Designing a nanobody against NrdR

This site on NrdR, a bacterial transcriptional repressor, poses a problem of mixed chemistry: lysines and arginines crowd around a patch of aliphatic and aromatic side chains on its helices. A binder has to cover the nonpolar surface while leaving the charged groups either solvated or paired.

Target sequence: MGGACEYEFELKNMRCPYCGNENSTVLESRSTGDSGEVRRRRECLKCKKRFTTYEKVGNIDLKVEKRSGELEEFSRDKLERGIQKACWKRGISEEEIESVVDEIEMKLLNRKSTTVKSTDIGKLVLTRLRKIDGVAYLRFASVYLDVDNLRDFKAVMEELEIKKAN

Starting nanobody: QVKLEESGGGLVQAGGSLRLSCAASGSISSIDVMGWFRQAPGKEREFVADIYANSGRTYYADSVKGRFTIYRDNYKNTVYLQMNSLKPEDTAVYYCNAYSFFDFSEYWGQGTQVTVSS

This is the structural model for those sequences.
């Protein structure tokens, strides 16, 4: 009897869209290069029909601890929207904003902990915005204003006044 | 949990005016930006106007600049959109939006219908 036990570890194969069989062979794999996806041409081992699948990195396994103590799944989209709002009408390109988001996400993925405080993410954002645009920095920083960052806040304001005088 | 309630929508003749209201309630410890978006049938949701809580600065989409005014009540977490010289092209569902930089949180209202007849 082949050792075909009735236990189910069917977590790793793509289901055939024509017959539902979970076993297929990969005929070809290519990187799309566009979004970091891997395109695979597959052939179902049961019905022999061919289909294409795309594989991409899933969501990062990271929880964000909000100020209230509540834990929420990290959302790249929410981070990006916050940076976009801080940069509104400042002439900062979408590509530049995406680069900032990518850098922050990469730092978060390289953490050993699966939990991060929203304030720590905020500090990463402020570090990047200070280098990009002082007005965007001030818009974002105003919600974090405290003893530790007050001097940076004032320094950025003074830098902006000097630029206007020139 | 933040909740946004819009009101003030309705039917209006071209050239007319309406004022939309959006009241924020719940766990509103830090709302930094409030504003309005709109979505016409079959189109993507588009930005209309924002107001920043700390500075009071306002920003407008080019299509409404000069006709719409966003402002807030200093004692309430309520934002208004005064819409003047309305055109049929302004017909859409208008959504209130709020964002908190501190928590990277975004909130949407249920929307209020604005219909401008020719």

Numbering runs sequentially along each chain and follows no antibody scheme. Nothing here has been tested at the bench; all structures and effects on binding are computed. Every replacement is in the nanobody, and each variant is compared with the parent sequence, the best design up to that point.

1. D50S+Y99H+F104L changes CDR2 and CDR3 together. Asp50 forms a salt bridge with the target's Lys85, Tyr99 hydrogen-bonds to the target backbone at Lys78 and Gly82, and Phe104 lies against the target's Leu79, Ile121, Val125 and Phe140. The variant is predicted to bind worse and cannot be placed reliably. Losing a charge pair while shrinking two aromatics could explain this, although their shares cannot be separated.

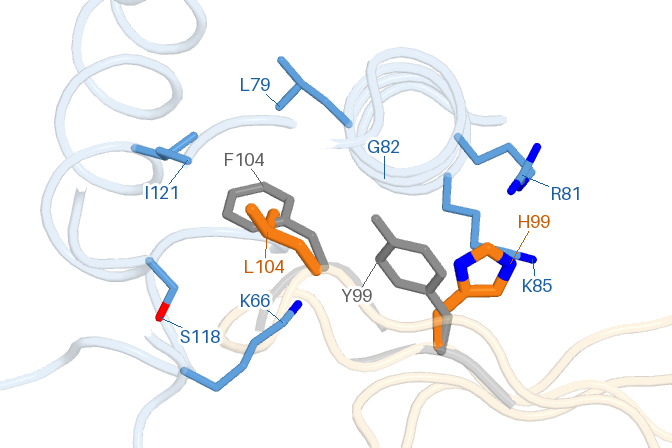
F104L and Y99H laid onto the parent's pose near the target's Leu79, Lys85 and Ile121, with old side chains gray, new ones orange and target residues blue. Only one of the repeated predictions is pictured each time, with dashes for its possible hydrogen bonds; the text counts only contacts that most of the models share.

2. N54Y replaces a CDR2 asparagine that only grazes the target's Ser142. It scores below the parent sequence, with no dependable binding geometry. So marginal a contact does not explain the loss.

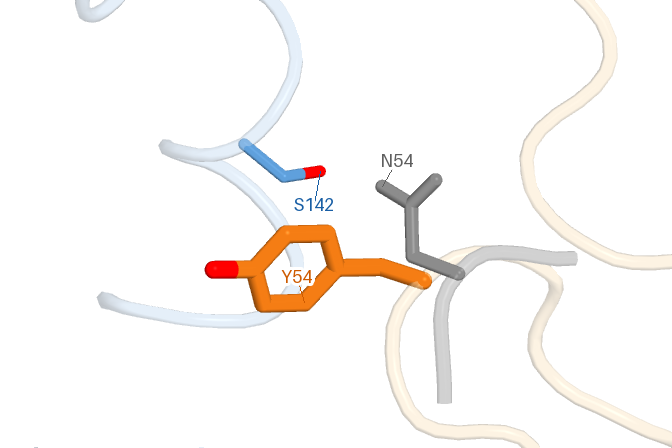
N54Y beside the target's Ser142.

3. Y59F removes the hydroxyl from a CDR2 tyrosine that rests against the target's Trp88, Lys89 and Arg139 and hydrogen-bonds to the last. The replacement is predicted to be harmless, with no real gain, so the parent sequence stays. Phe59 keeps only the contact with Arg139, which suggests that the hydrogen bond contributes little.

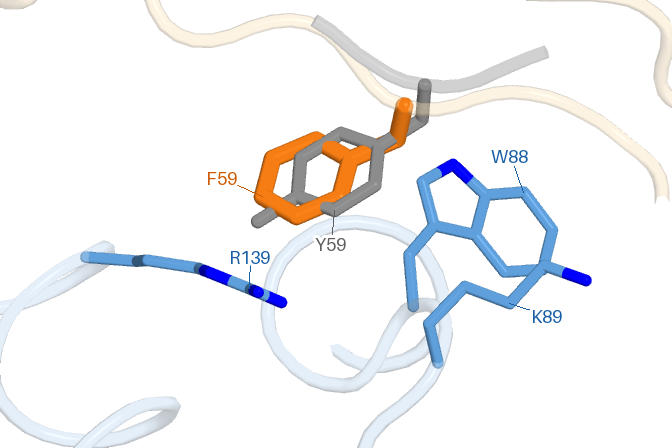
Y59F with the target's Trp88, Lys89 and Arg139.

4. N54S+Y99S+F101N pairs a change at the peripheral Asn54 with two in CDR3. Tyr99 lies along the target's Arg81, Gly82 and Lys85, and Phe101 spans the target's Gly82, Lys85, Ala86, Phe140 and Val143. The combination underperforms in silico, and its position on the target is uncertain. Small polar side chains probably cover less of the helical surface than the two rings do.

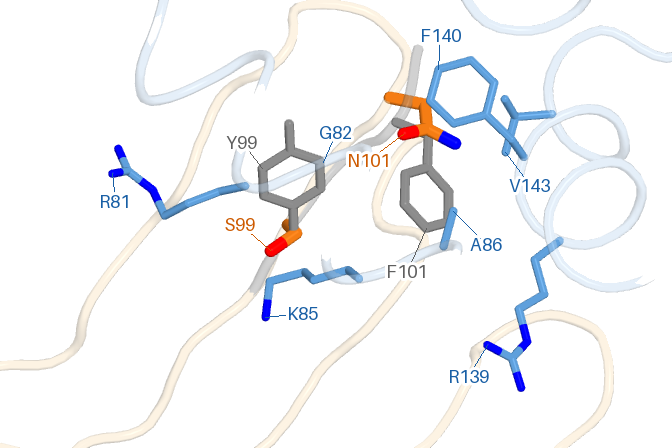
F101N and Y99S overlaid on the parent's pose near the target's Gly82, Lys85 and Phe140.

5. D32Y+Y52F+F102E alters all three CDRs. Asp32 touches the target's Val143, Tyr52 hydrogen-bonds to the backbone of the target's Lys85, and Phe102 meets the target's Arg67, Thr119 and Tyr144. The set is predicted to diminish binding and yields no trustworthy complex. Added bulk at 32, the missing hydroxyl at 52 or the new charge at 102 could each be responsible.

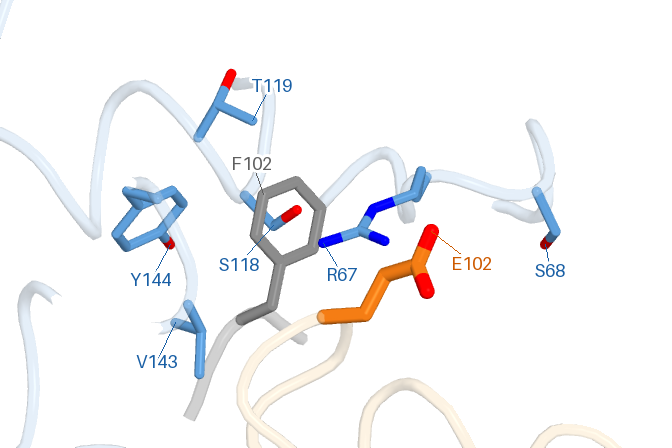
F102E laid onto the parent's pose near the target's Arg67, Thr119 and Tyr144.

6. Y52Q+N54Q+D103L puts glutamines at Tyr52 and Asn54, near the target's Lys85 and Ser142, and replaces Asp103, which hydrogen-bonds to the target's Lys66 and the backbone of Arg67. This variant scores below the parent sequence and lacks a well-defined pose. Leucine may suit that basic corner poorly, but the CDR2 changes confound the comparison.

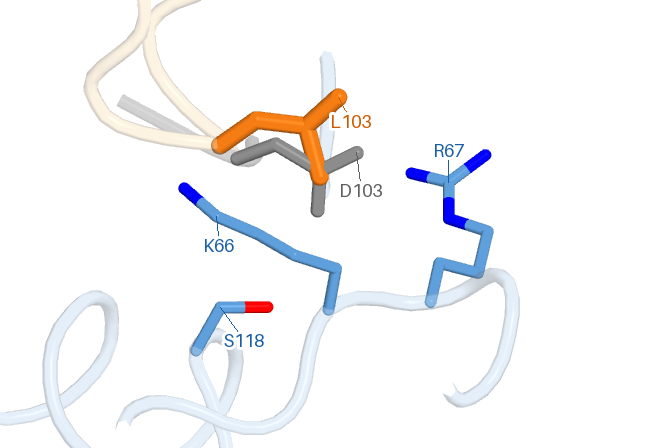
D103L overlaid on the parent's pose beside the target's Lys66, Arg67 and Ser118.

7. Y52G+D103N+F104P removes the tyrosine reaching the target's Lys85, neutralizes the aspartate beside Lys66 and replaces the phenylalanine in the target's hydrophobic patch. Binding is predicted to be worse, and the model settles on no clear arrangement. Proline could both leave the patch uncovered and distort CDR3, while glycine may loosen CDR2.

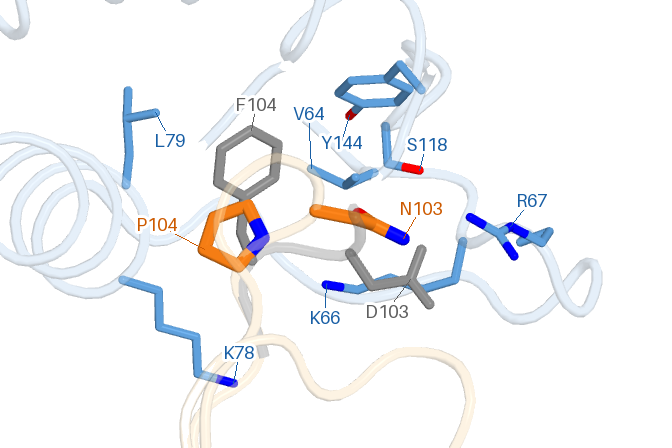
F104P and D103N laid onto the parent's pose near the target's Lys66, Arg67 and Leu79.

8. Y59V+N97Q+F101L changes the ring beside the target's Trp88, the asparagine hydrogen-bonded to the target's Lys85, and the ring between the target's Gly82 and Phe140. Together they are predicted to be harmful, leaving the docking in doubt. Branched aliphatic groups may be poor substitutes for flat rings here, though the longer amide at 97 could also matter.

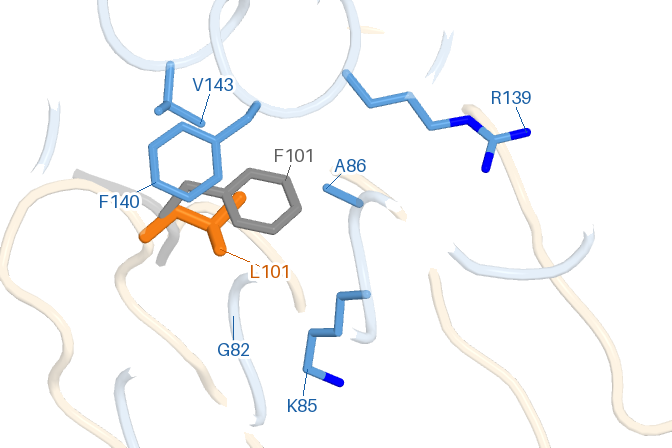
F101L with the target's Gly82, Lys85, Phe140 and Val143.

9. Y59F+Y99N+D103R revisits Tyr59 by the target's Arg139, Tyr99 along the helix bearing Gly82, and Asp103 by the target's Lys66. The variant underperforms in silico, without a credible pose. Since Y59F alone is tolerated, suspicion falls on the other two: asparagine lacks tyrosine's reach, and arginine brings positive charge toward Lys66 and Arg67.

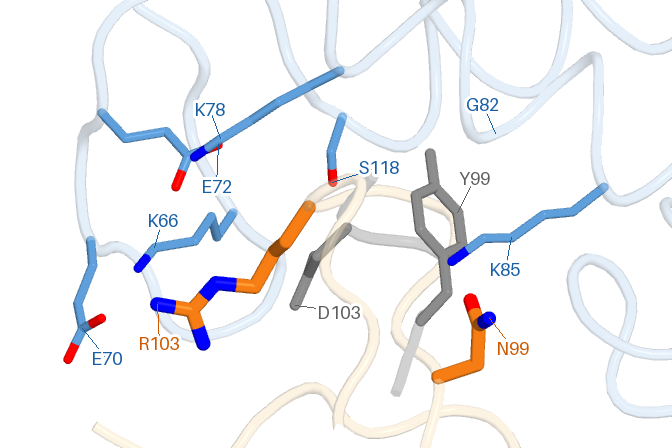
Y99N and D103R with the target's Lys66, Lys78, Gly82 and Lys85.

10. D32I places a hydrophobic side chain in CDR1, where Asp32 touches the target's Val143. It is predicted to bind worse, and no reliable complex emerges. Isoleucine looks like a natural partner for valine, so the contact offers no explanation; the aspartate may help shape its loop or suit a partly solvated position.

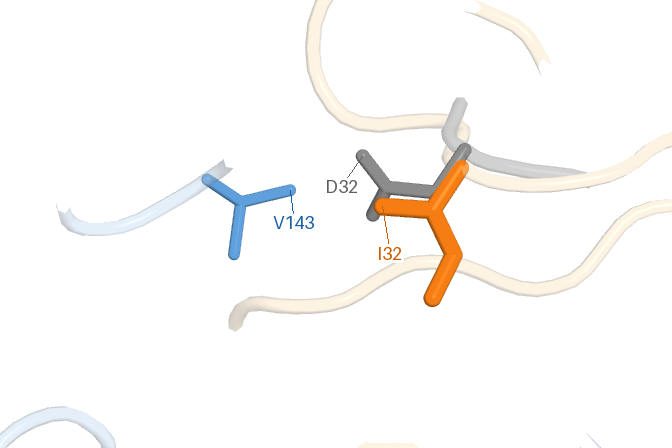
D32I overlaid on the parent's pose next to the target's Val143.

11. F101H exchanges the phenyl ring lying across the target's Gly82, Lys85, Ala86, Phe140 and Val143 for an imidazole. This is predicted to boost binding greatly, and the variant becomes the parent sequence. His101 keeps those contacts except Ala86 and adds a hydrogen bond to the backbone of Gly82. Elsewhere, the nanobody's Phe37 reaches Arg81, Tyr52 leans on Lys85 and the Phe102 backbone bonds to Arg67, while Tyr99 loses touch with Arg81 and Phe102 with Tyr144. The likely advantage is a flat ring that can also hydrogen-bond to the helix beneath it.

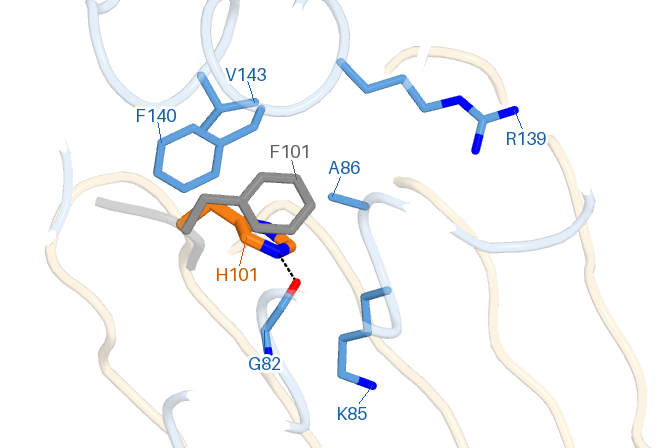
F101H with the target's Gly82, Lys85, Ala86, Phe140 and Val143.

12. Y59T shortens a side chain that, in the new parent sequence, rests on the target's Trp88 and Lys89. The variant scores far below its parent and cannot be docked with any certainty. Given that phenylalanine is tolerated in the earlier background, the aromatic ring seems to matter much more than a hydroxyl.

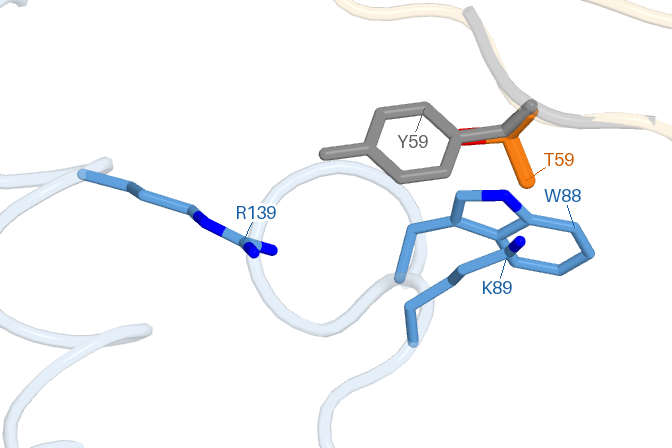
Y59T laid onto the parent's pose near the target's Trp88, Lys89 and Arg139.

13. A53L+N54K+F102Q changes two CDR2 residues that make no persistent target contact, along with Phe102, which now touches the target's Arg67 and Asp146. The variant outperforms the parent sequence in silico, and all three replacements are carried forward. Leu53 and Lys54 still make no lasting contact. Gln102 keeps the backbone hydrogen bond to Arg67, adds one to Ser118 and lies against Arg67 and Tyr144. The nanobody's Asp62 gains a salt bridge with Lys89, Tyr59 returns to Arg139 and Tyr52 moves from Lys85 to Val143, while the Phe37 contact with Arg81 and the Asp103 backbone bond to Lys66 disappear. Glutamine may suit this polar edge, but indirect effects from CDR2 are equally possible.

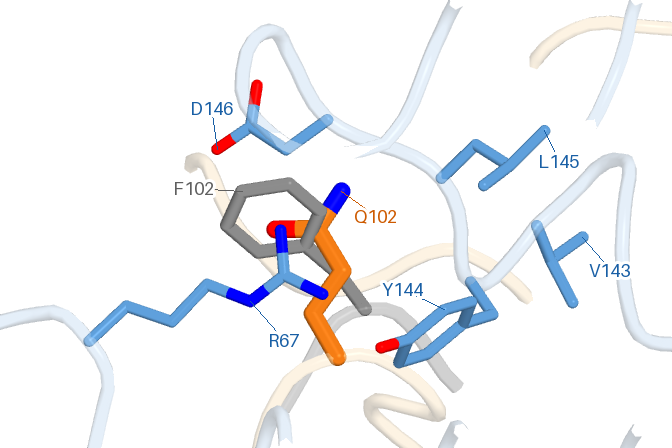
F102Q with the target's Arg67, Tyr144 and Asp146.

14. E106D trims a methylene from the CDR3 glutamate that touches the target's Lys78 and forms a salt bridge with Arg81. The replacement is predicted to diminish binding. Asp106 nevertheless keeps these interactions, and the nanobody's Trp108 gains a contact with Arg81. The contacts do not account for the result, though a shorter arm might pair with less favorable geometry.

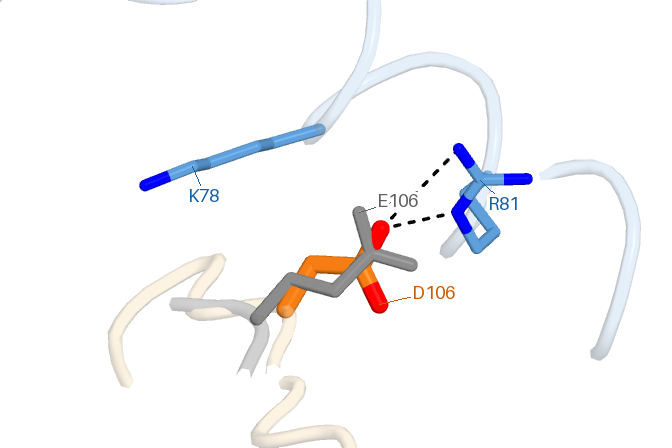
E106D with the target's Lys78 and Arg81.

15. D32M offers the target's Val143 a flexible nonpolar neighbor in place of Asp32. The variant is predicted to bind far worse, with its orientation unresolved. Methionine, isoleucine and tyrosine are all larger than aspartate and uncharged, so this position may need small size, negative charge or both.

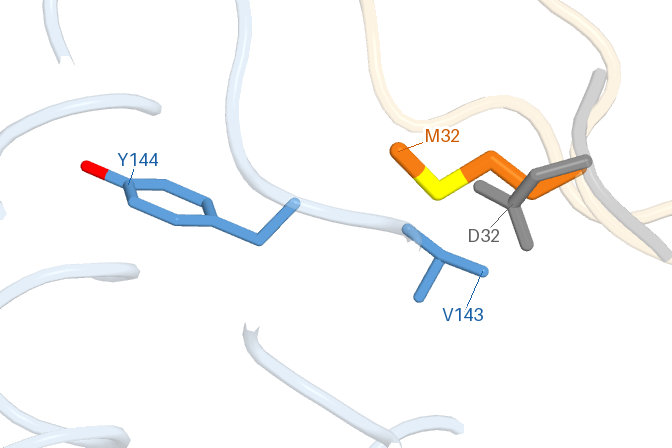
D32M overlaid on the parent's pose near the target's Val143 and Tyr144.

16. D50Y+H101I+S105P replaces the aspartate paired with the target's Lys85, the histidine bonded to Gly82, and a serine that hydrogen-bonds to the target's Lys66 and Glu72. The set is predicted to be very harmful and gives no convincing pose. None of the new side chains is likely to reproduce those polar interactions, and proline may strain CDR3, but no single cause is isolated.

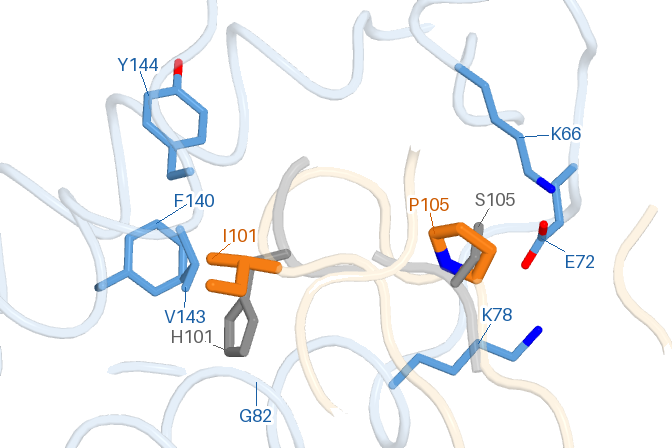
H101I and S105P laid onto the parent's pose near the target's Lys66, Glu72, Gly82 and Phe140.

The best design is variant 13, which carries A53L+N54K+F101H+F102Q. It is predicted to bind far better than the starting nanobody, although its interface is modelled with only moderate confidence.

Final nanobody: QVKLEESGGGLVQAGGSLRLSCAASGSISSIDVMGWFRQAPGKEREFVADIYLKSGRTYYADSVKGRFTIYRDNYKNTVYLQMNSLKPEDTAVYYCNAYSHQDFSEYWGQGTQVTVSS

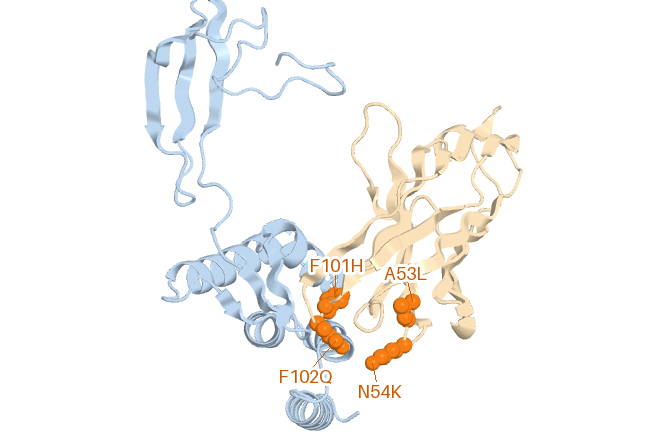
The final complex, with the target pale blue, the nanobody pale orange and side chains that differ from the start as orange spheres.

The predictions favor a CDR3 that combines rings with well-placed hydrogen bonds. The clearest preference is for histidine over phenylalanine at 101, covering the target's Phe140 and Val143 while bonding to Gly82. Beside it, Tyr99 follows the helix from Lys78 to Lys85, Phe104 covers the patch around Leu79, Ile121 and Val125, and Gln102, Asp103 and Ser105 supply polar contacts around Lys66 and Arg67. Support for these neighbors comes only from modelled contacts and combined replacements.

Around that core, the predictions favor an aromatic ring at 59 and acidic partners for the target's basic residues: Asp50 for Lys85, Asp62 for Lys89, and glutamate rather than aspartate at 106 for Arg81. They argue against larger, uncharged side chains at 32, tyrosine at 54, threonine at 59, and combinations that strip CDR3 of rings or introduce proline. Extra positive charge facing the site also deserves caution, since the nanobody's Arg45 and Arg57 already lie near the target's Arg81 and Arg139, although no variant tests whether relieving that would help.